How can a small helical protein grip a surface where greasy side chains sit right beside charged ones? It has to cover the hydrophobic patches while leaving each polar group with either water or a suitable partner. That is the problem posed by this site on a PIN domain-containing protein from Alphaproteobacteria.

Target sequence: MTPLLDTHVLVFLANHNAGRLPAPMLDAIDSAVQSPRVSVASLWEIALKVRAGKLAIDIPPPALPIYCRDMGFVTLPIASEHVLTELDLLPPTRDPFDRLLLAQAQVEGLRLMTLDRALVDHPLAWRAEA

The starting minibinder, 90 residues long: GLEELVEEYLRIPMEEVERRLDEAYEKAREALIRAWLARKRLRRAGRPDPELEREVARARREYRALNHEYRLLFRVYRAVRERRREAAAQ

Computed backbone of the complex, before any changes:
Amino acid sequence: MTPLLDTHVLVFLANHNAGRLPAPMLDAIDSAVQSPRVSVASLWEIALKVRAGKLAIDIPPPALPIYCRDMGFVTLPIASEHVLTELDLLPPTRDPFDRLLLAQAQVEGLRLMTLDRALVDHPLAWRAEA
Amino acid sequence: GLEELVEEYLRIPMEEVERRLDEAYEKAREALIRAWLARKRLRRAGRPDPELEREVARARREYRALNHEYRLLFRVYRAVRERRREAAAQ
């Protein structure tokens, strides 16, 4: 059950706001057993929102790949399969970034680590093991 | 290890623990920016440059070390905060 970080989780980590994340989520991110994935889609979303003035981030977006590597995250490129696959279950939101991340999770056998109330109950959402 | 460091930090005021955590974050952030700028200089050179390559490697090692220190201190901060909350609830 390898986690795929959603964009907001990555931003919380990068912005010294990891304390806002639930403890089971932080524990999973710190675990050496599962290397969290970060999608290039999330990097693109951050770049777009920072340029639009809609997101503040403490590090320059082009430095995010260095940050991710040294956090032990694996960067996930966007393949044609990710963009062409239909989701088995559509999320209640129409956000194209959310839909792409869910498609990547479906194709790659990942679970989307998210705090979004619209997504936390989705079957592809990451859940802490009981 | 971690538990020994937690015991040490339990003797420090919470405000000072937070200040030390913030300082560790800022040092790591500054090192990340230096590593990124070093990589940018190498890229802009457009050719092999052993001196710039050594600078990039050095900057990355500094960032990695400071980031690991920050992450360790964040775990200590979490543990101290939790221990103090439990103590206050009794």
């Amino acid at each position: 059950m390898t986690p795929l970080l959603d964009t907001h989780v990555l931003v919380f980590l990068a912005n010294h706001n990891a304390g806002r994340l639930p403890a089971p989520m932080l524990d999973a991110i710190d675990s050496a057993v599962q290397s969290p994935r970060v999608s290039v889609a999330s990097l693109w979303e951050i770049a777009l929102k920072v340029r639009a003035g809609k997101l503040a981030i403490d590090i320059p977006p082009p430095a995010l790949p260095i940050y991710c590597r040294d956090m032990g995250f694996v960067t996930l490129p966007i393949a044609s399969e990710h963009v062409l696959t239909e989701l088995d279950l559509l999320p209640p939101t129409r956000d194209p970034f959310d839909r792409l991340l869910l498609a990547q999770a479906q194709v790659e056998g990942l679970r989307l680590m998210t705090l979004d109330r619209a997504l936390v109950d989705h079957p592809l959402a990451w859940r802490a093991e009981a | 290890g971690l538990e020994e460091l937690v015991e040490e930090y339990l003797r420090i005021p919470m405000e000072e623990v937070e200040r030390r955590l913030d300082e560790a974050y800022e040092k790591a952030r500054e090192a990340l920016i230096r590593a990124w700028l070093a990589r940018k200089r190498l890229r802009r050179a457009g050719r092999p440059d052993p001196e710039l390559e050594r600078e990039v490697a050095r900057a990355r090692r500094e960032y990695r070390a400071l980031n690991h220190e920050y992450r360790l201190l964040f775990r200590v901060y979490r543990a101290v905060r939790e221990r103090r909350r439990e103590a206050a609830a009794q």

The binder meets the target with its second and third helices, and every edit is made to the binder. All structures and outcomes below are computed predictions, plausible but untested by experiment.

If R39->Q and A57->E were made, would predicted binding to the target suffer?

Result: No, it is expected to improve. In helix 2, Q39 keeps the arginine's contact with the target's I66, while position 57 in helix 3 has no steady partner before or after. Both edits lower the binder's positive charge, which may help near the target's R69, but the contacts do not explain the gain. Both are carried forward.

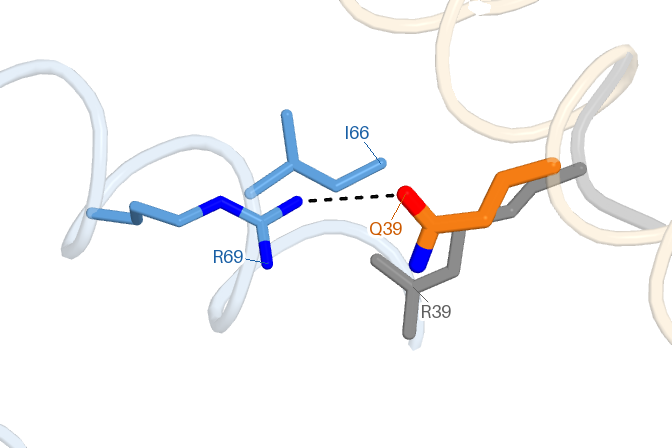
R39->Q beside the target's I66 and R69, with the old side chain gray, the new one orange and target residues blue. The close-ups each come from a single predicted structure, whose polar contacts are dashed; some don't hold up in repeat predictions, and the text doesn't count them.

Is modelled binding diminished in the mutant with L32->V and R60->W?

Result: Yes, greatly, and the binder has no reliable placement. In helix 2, L32 nestles among the target's I59, A63, I66 and Y67; in helix 3, R60 forms a salt bridge with the target's D70. Valine may be too short for that patch, and tryptophan cannot supply the charge. Either could be responsible, and neither is kept.

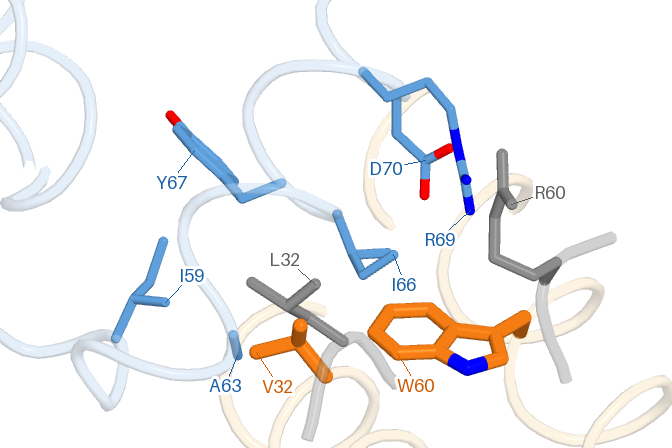
L32->V and R60->W with the target's I59, A63, I66, Y67, R69 and D70.

Do R60->Y and R64->Y make this a better binder in the prediction?

Result: No, a far worse one, so the mutant is dropped. Both arginines pair with the target's D70, and with tyrosines no dependable complex emerges. Neutral rings are probably poor substitutes beside this acid, even though the change removes a like charge near the target's R69.

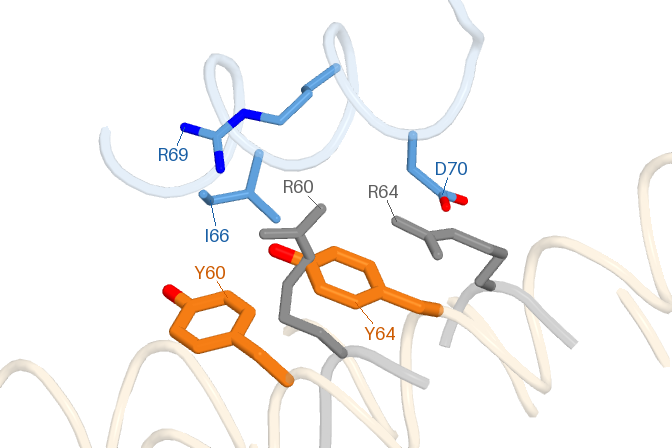
R60->Y and R64->Y with the target's I66, R69 and D70.

Statement: F74->I with R75->D would impair predicted recognition of the target. True?

Result: True, and severely. In helix 3, F74 lies against the target's A18, G19 and L26, while R75 grazes its D30. The mutant sits differently, with I74 against the target's L90 and D75 lacking a steady partner. Isoleucine may fail to replace the flat ring, and aspartate may repel the target's D30. Both edits are discarded.

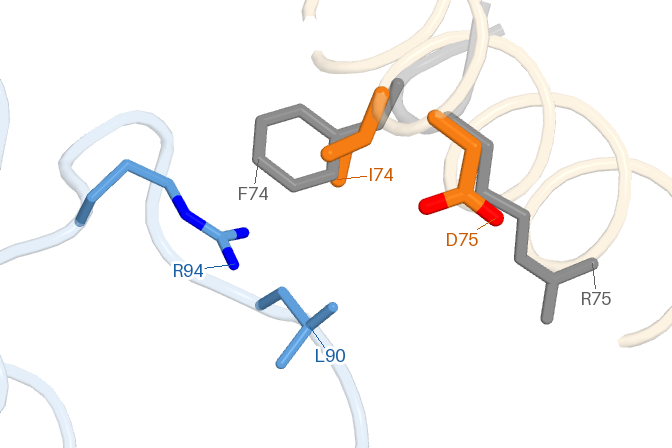
F74->I and R75->D near the target's L90 and R94, with the old binder laid onto the new pose.

If Y25->R and A35->I were made, would you expect a stronger or weaker binder?

Result: Much weaker in the model, with no settled position on the target. In helix 2, Y25 rests against the target's H16 and hydrogen bonds to its D58 and the backbone of its A14. Flexible arginine probably cannot reproduce that arrangement, though isoleucine could also crowd the target's I66, which A35 only brushes. Neither edit stays.

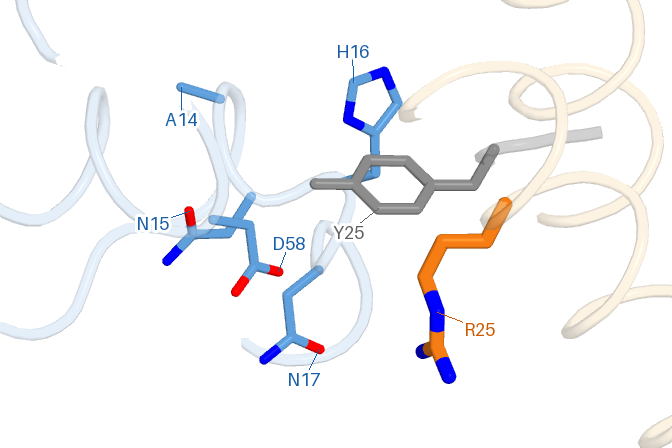
Y25->R among the target's A14, N15, H16, N17 and D58.

If D22->A and L32->Y were made, would computed binding suffer?

Result: Yes, badly, and the pair is rejected. Alanine cannot make the hydrogen bond from D22, in helix 2, to the target's H16. Tyrosine brings bulk and a hydroxyl to the hydrophobic patch that L32 occupies. Both are plausible costs, but the mutant's placement is too uncertain to show new contacts.

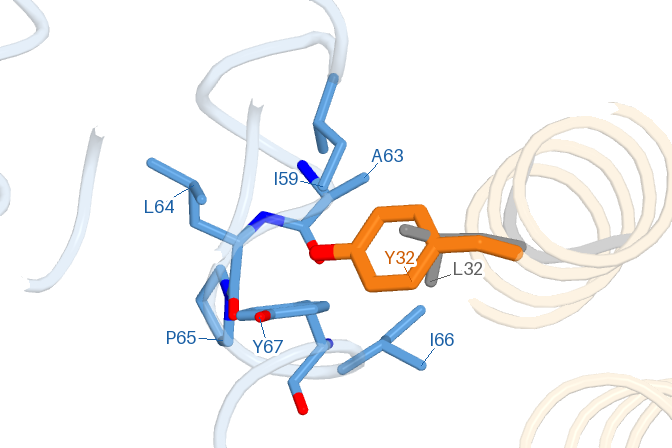
L32->Y laid onto the earlier design's pose, near target residues including I59, A63, I66 and Y67.

Is predicted binding diminished in the mutant with R29->N and F74->Y?

Result: Yes, sharply, and no convincing bound arrangement remains. From helix 2, R29 hydrogen bonds to the backbone of the target's D58, which the shorter asparagine may not reach. Tyrosine preserves the ring at 74, but its hydroxyl may fit poorly against the target's A18, G19 and L26. The best design so far is unchanged.

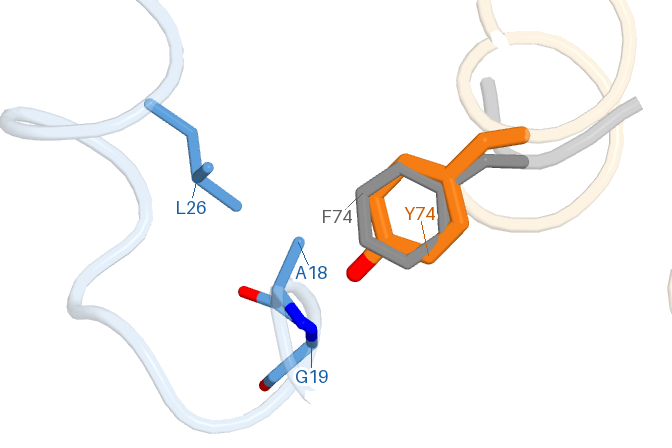
F74->Y beside the target's A18, G19 and L26.

Do L32->F and W36->E make this a better binder in the model?

Result: No, a much worse one, whose position on the target is unresolved. Phenylalanine is hydrophobic but may be too broad for the space L32 fills. One turn along helix 2, glutamate replaces a large ring that covers the target's P60, P62 and A63. This mutant alone cannot separate the two effects, and it is set aside.

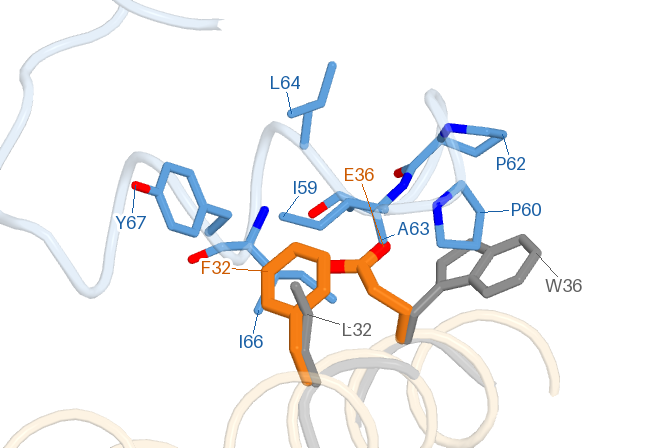
L32->F and W36->E laid onto the earlier design's pose, near target residues including I59, P60, P62, A63 and I66.

Statement: Y25->H with W36->Y would impair modelled recognition of the target. True?

Result: True, by a wide margin. H25 still touches the target's H16 but loses the hydrogen bonds to its A14 and D58. Y36 keeps the target's P62 and A63 but gives up P60, and the binder's Q39 parts from the target's I66. Keeping rings at both positions is apparently not enough, and neither edit is retained.

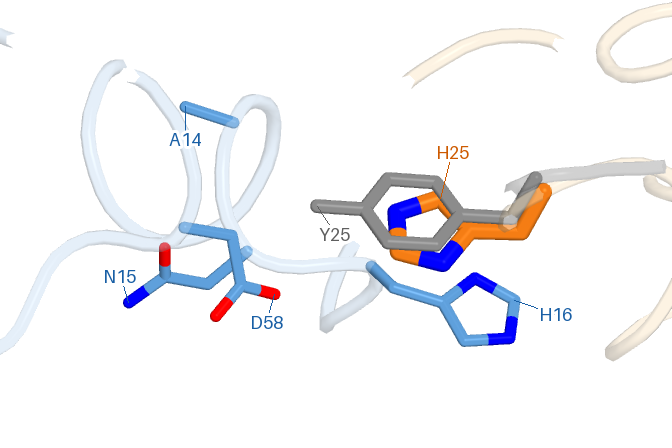
Y25->H with the target's A14, N15, H16 and D58.

If R60->I and R64->K were made, would you predict a stronger or weaker binder?

Result: Far weaker, as computed, so both edits are dropped. Neither new side chain holds a steady contact, and the salt bridges to the target's D70 vanish, even though lysine is still positive. Elsewhere, the binder's L32, Q39 and F74 lose touch with the target's Y67, I66 and G19, respectively. The arginines may therefore help seat the wider interface.

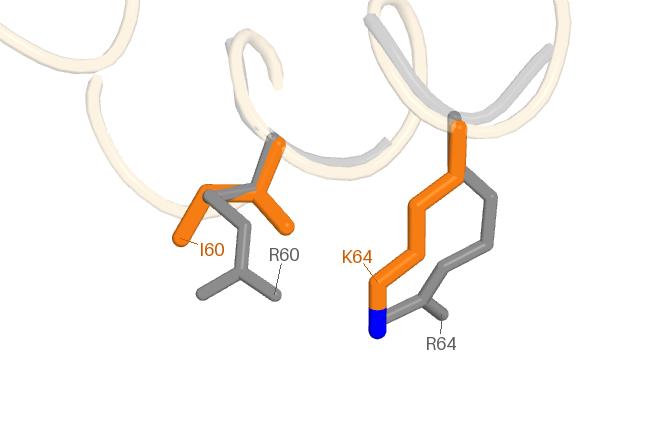
R60->I and R64->K, with the old binder laid onto the new pose and no target residue close enough to draw.

If E18->Q and N67->L were made, would predicted binding suffer?

Result: No, the model has it improving. In helix 3, N67 only skims the target's D70 and M71, whereas leucine settles against both, and its nonpolar surface should suit methionine. In helix 2, Q18 gains a light touch on the target's H16. The binder's R64 now leans on the target's D70 and its R71 hydrogen bonds to the backbone of the target's M71, although L32 loses the target's Y67. Leucine looks the likelier contributor, but its effect is not isolated. Both edits join the best design so far.

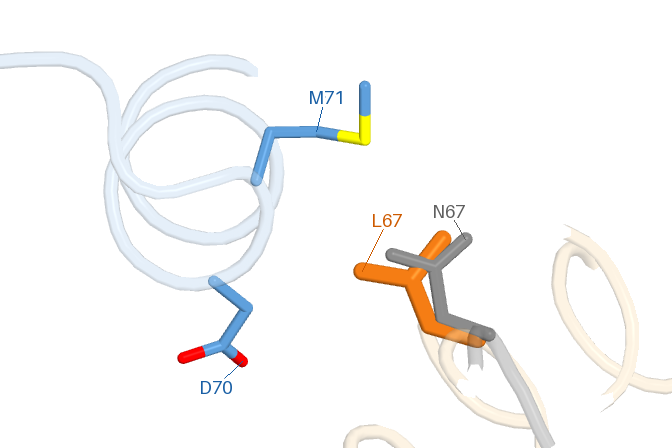
N67->L beside the target's D70 and M71.

Is computed binding diminished in the mutant with F74->D and R78->E?

Result: Yes, heavily. In helix 3, F74 and R78 both cover the target's L26, and R78 pairs with its D27. The new acids instead form salt bridges with the target's R94 as the binder shifts, and helix 2 loses contacts with the target's H16 and A14. Negative charge seems ill suited to the original greasy and acidic patch. The mutant is discarded.

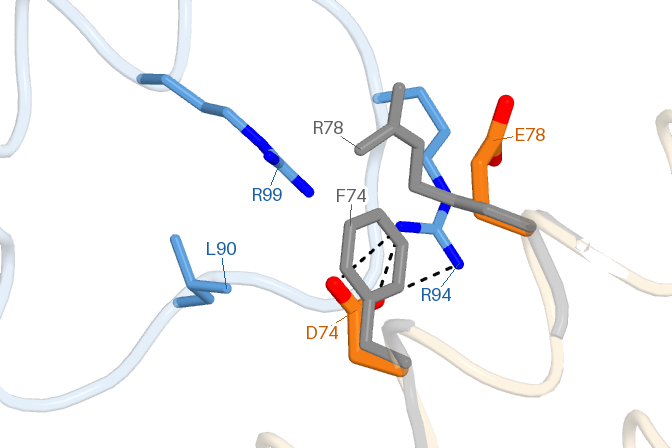
F74->D and R78->E near the target's L90, R94 and R99, with the old binder laid onto the new pose.

Do R34->A and Y63->F make this a better binder in the prediction?

Result: No, it is about the same. Position 34 in helix 2 has no steady target contact either way. In helix 3, F63 keeps the tyrosine's contacts with the target's I66 and D70 and adds its Y67, which the binder's L32 also regains. The hydroxyl appears dispensable, but without a clear gain neither edit is adopted.

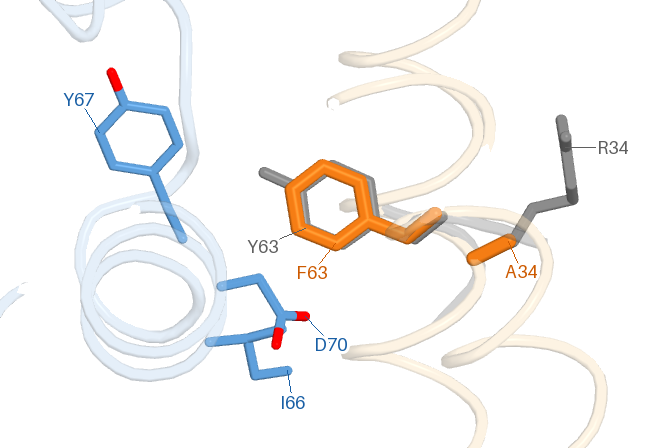
Y63->F and R34->A with the target's I66, Y67 and D70.

Statement: Y25->L with R81->T would impair predicted recognition of the target. True?

Result: True, and markedly, leaving no trustworthy model of the complex. Leucine lacks both the ring that Y25 sets against the target's N15 and H16 and the hydroxyl for its hydrogen bonds. In helix 3, R81 scarcely reaches the target's G19, so suspicion falls mainly on position 25. Both edits are left behind.

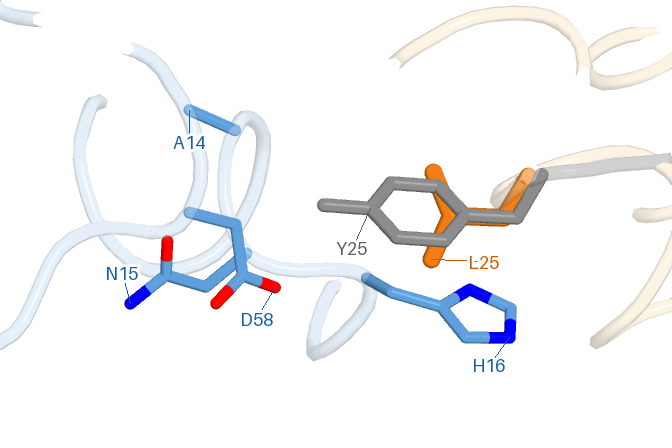
Y25->L laid onto the earlier design's pose, with the target's A14, N15, H16 and D58.

If R71->N and R78->F were made, would you call the modelled binder stronger or weaker?

Result: Much weaker by prediction, and it cannot be placed with confidence. These helix 3 arginines form salt bridges with the target's D30 and D27 while lying against its M71 and L26. Neither replacement can pair with an acid by charge, which probably accounts for the loss. The arginines stay.

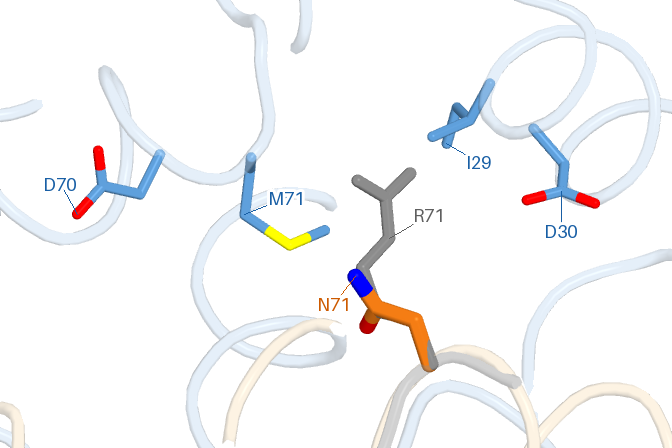
R71->N laid onto the earlier design's pose, with the target's I29, D30, D70 and M71.

If R11->K and W36->E were made, would computed binding suffer?

Result: No, it is predicted to hold roughly steady. Position 11 in helix 1 makes no lasting contact with either side chain. E36 loses the target's P60 but keeps P62 and A63 and adds I66, while the binder's L32 regains the target's Y67. This tolerance points to L32->F as the likelier problem in the earlier mutant containing W36->E, although the surrounding design differs. Neither edit is carried forward.

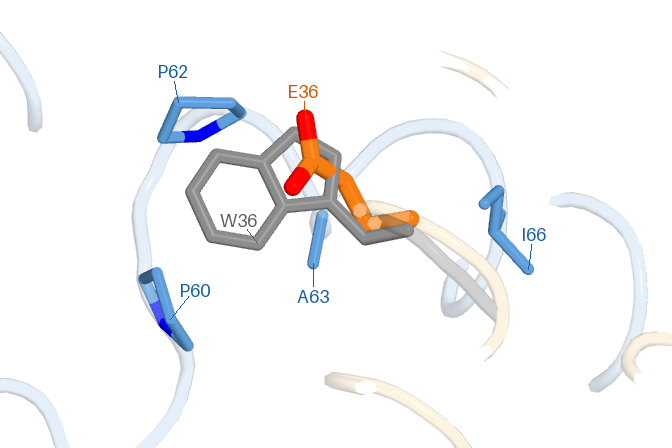
W36->E with the target's P60, P62, A63 and I66.

The best design overall carries E18->Q, R39->Q, A57->E and N67->L, and is predicted to bind far better than the starting design.

Its sequence: GLEELVEEYLRIPMEEVQRRLDEAYEKAREALIRAWLAQKRLRRAGRPDPELEREVERARREYRALLHEYRLLFRVYRAVRERRREAAAQ

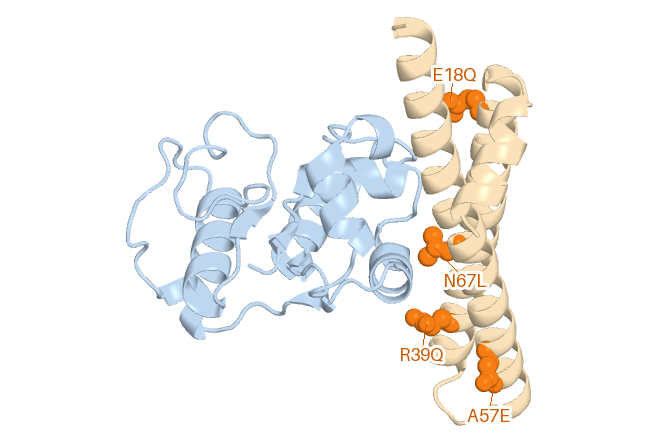
The whole final complex, with the target pale blue, the binder pale orange and the side chains that differ from the start as orange spheres.

On the binder's helix 2, the predictions favor tyrosine at 25, whose ring meets the target's H16 while its hydroxyl links the target's A14 and D58. They also favor leucine at 32 against the target's I59, A63 and I66, since mutants with smaller or aromatic residues there all fare poorly. The binder's D22 and R29 supply supporting hydrogen bonds, while position 36 accepts tryptophan or glutamate.

On helix 3, they favor arginines at 60, 64, 71 and 78, facing the target's acidic D70, D30 and D27. Between these belong side chains that pack well: tyrosine or phenylalanine at 63, leucine at 67 beside the target's M71, and phenylalanine at 74 over the target's A18, G19 and L26. Because the edits come in pairs, each preference is an inference. Taken together, the predictions argue against stripping out those arginines, placing acids at 74, 75 or 78, or assuming that a similar side chain will serve at 25, 32 or 74.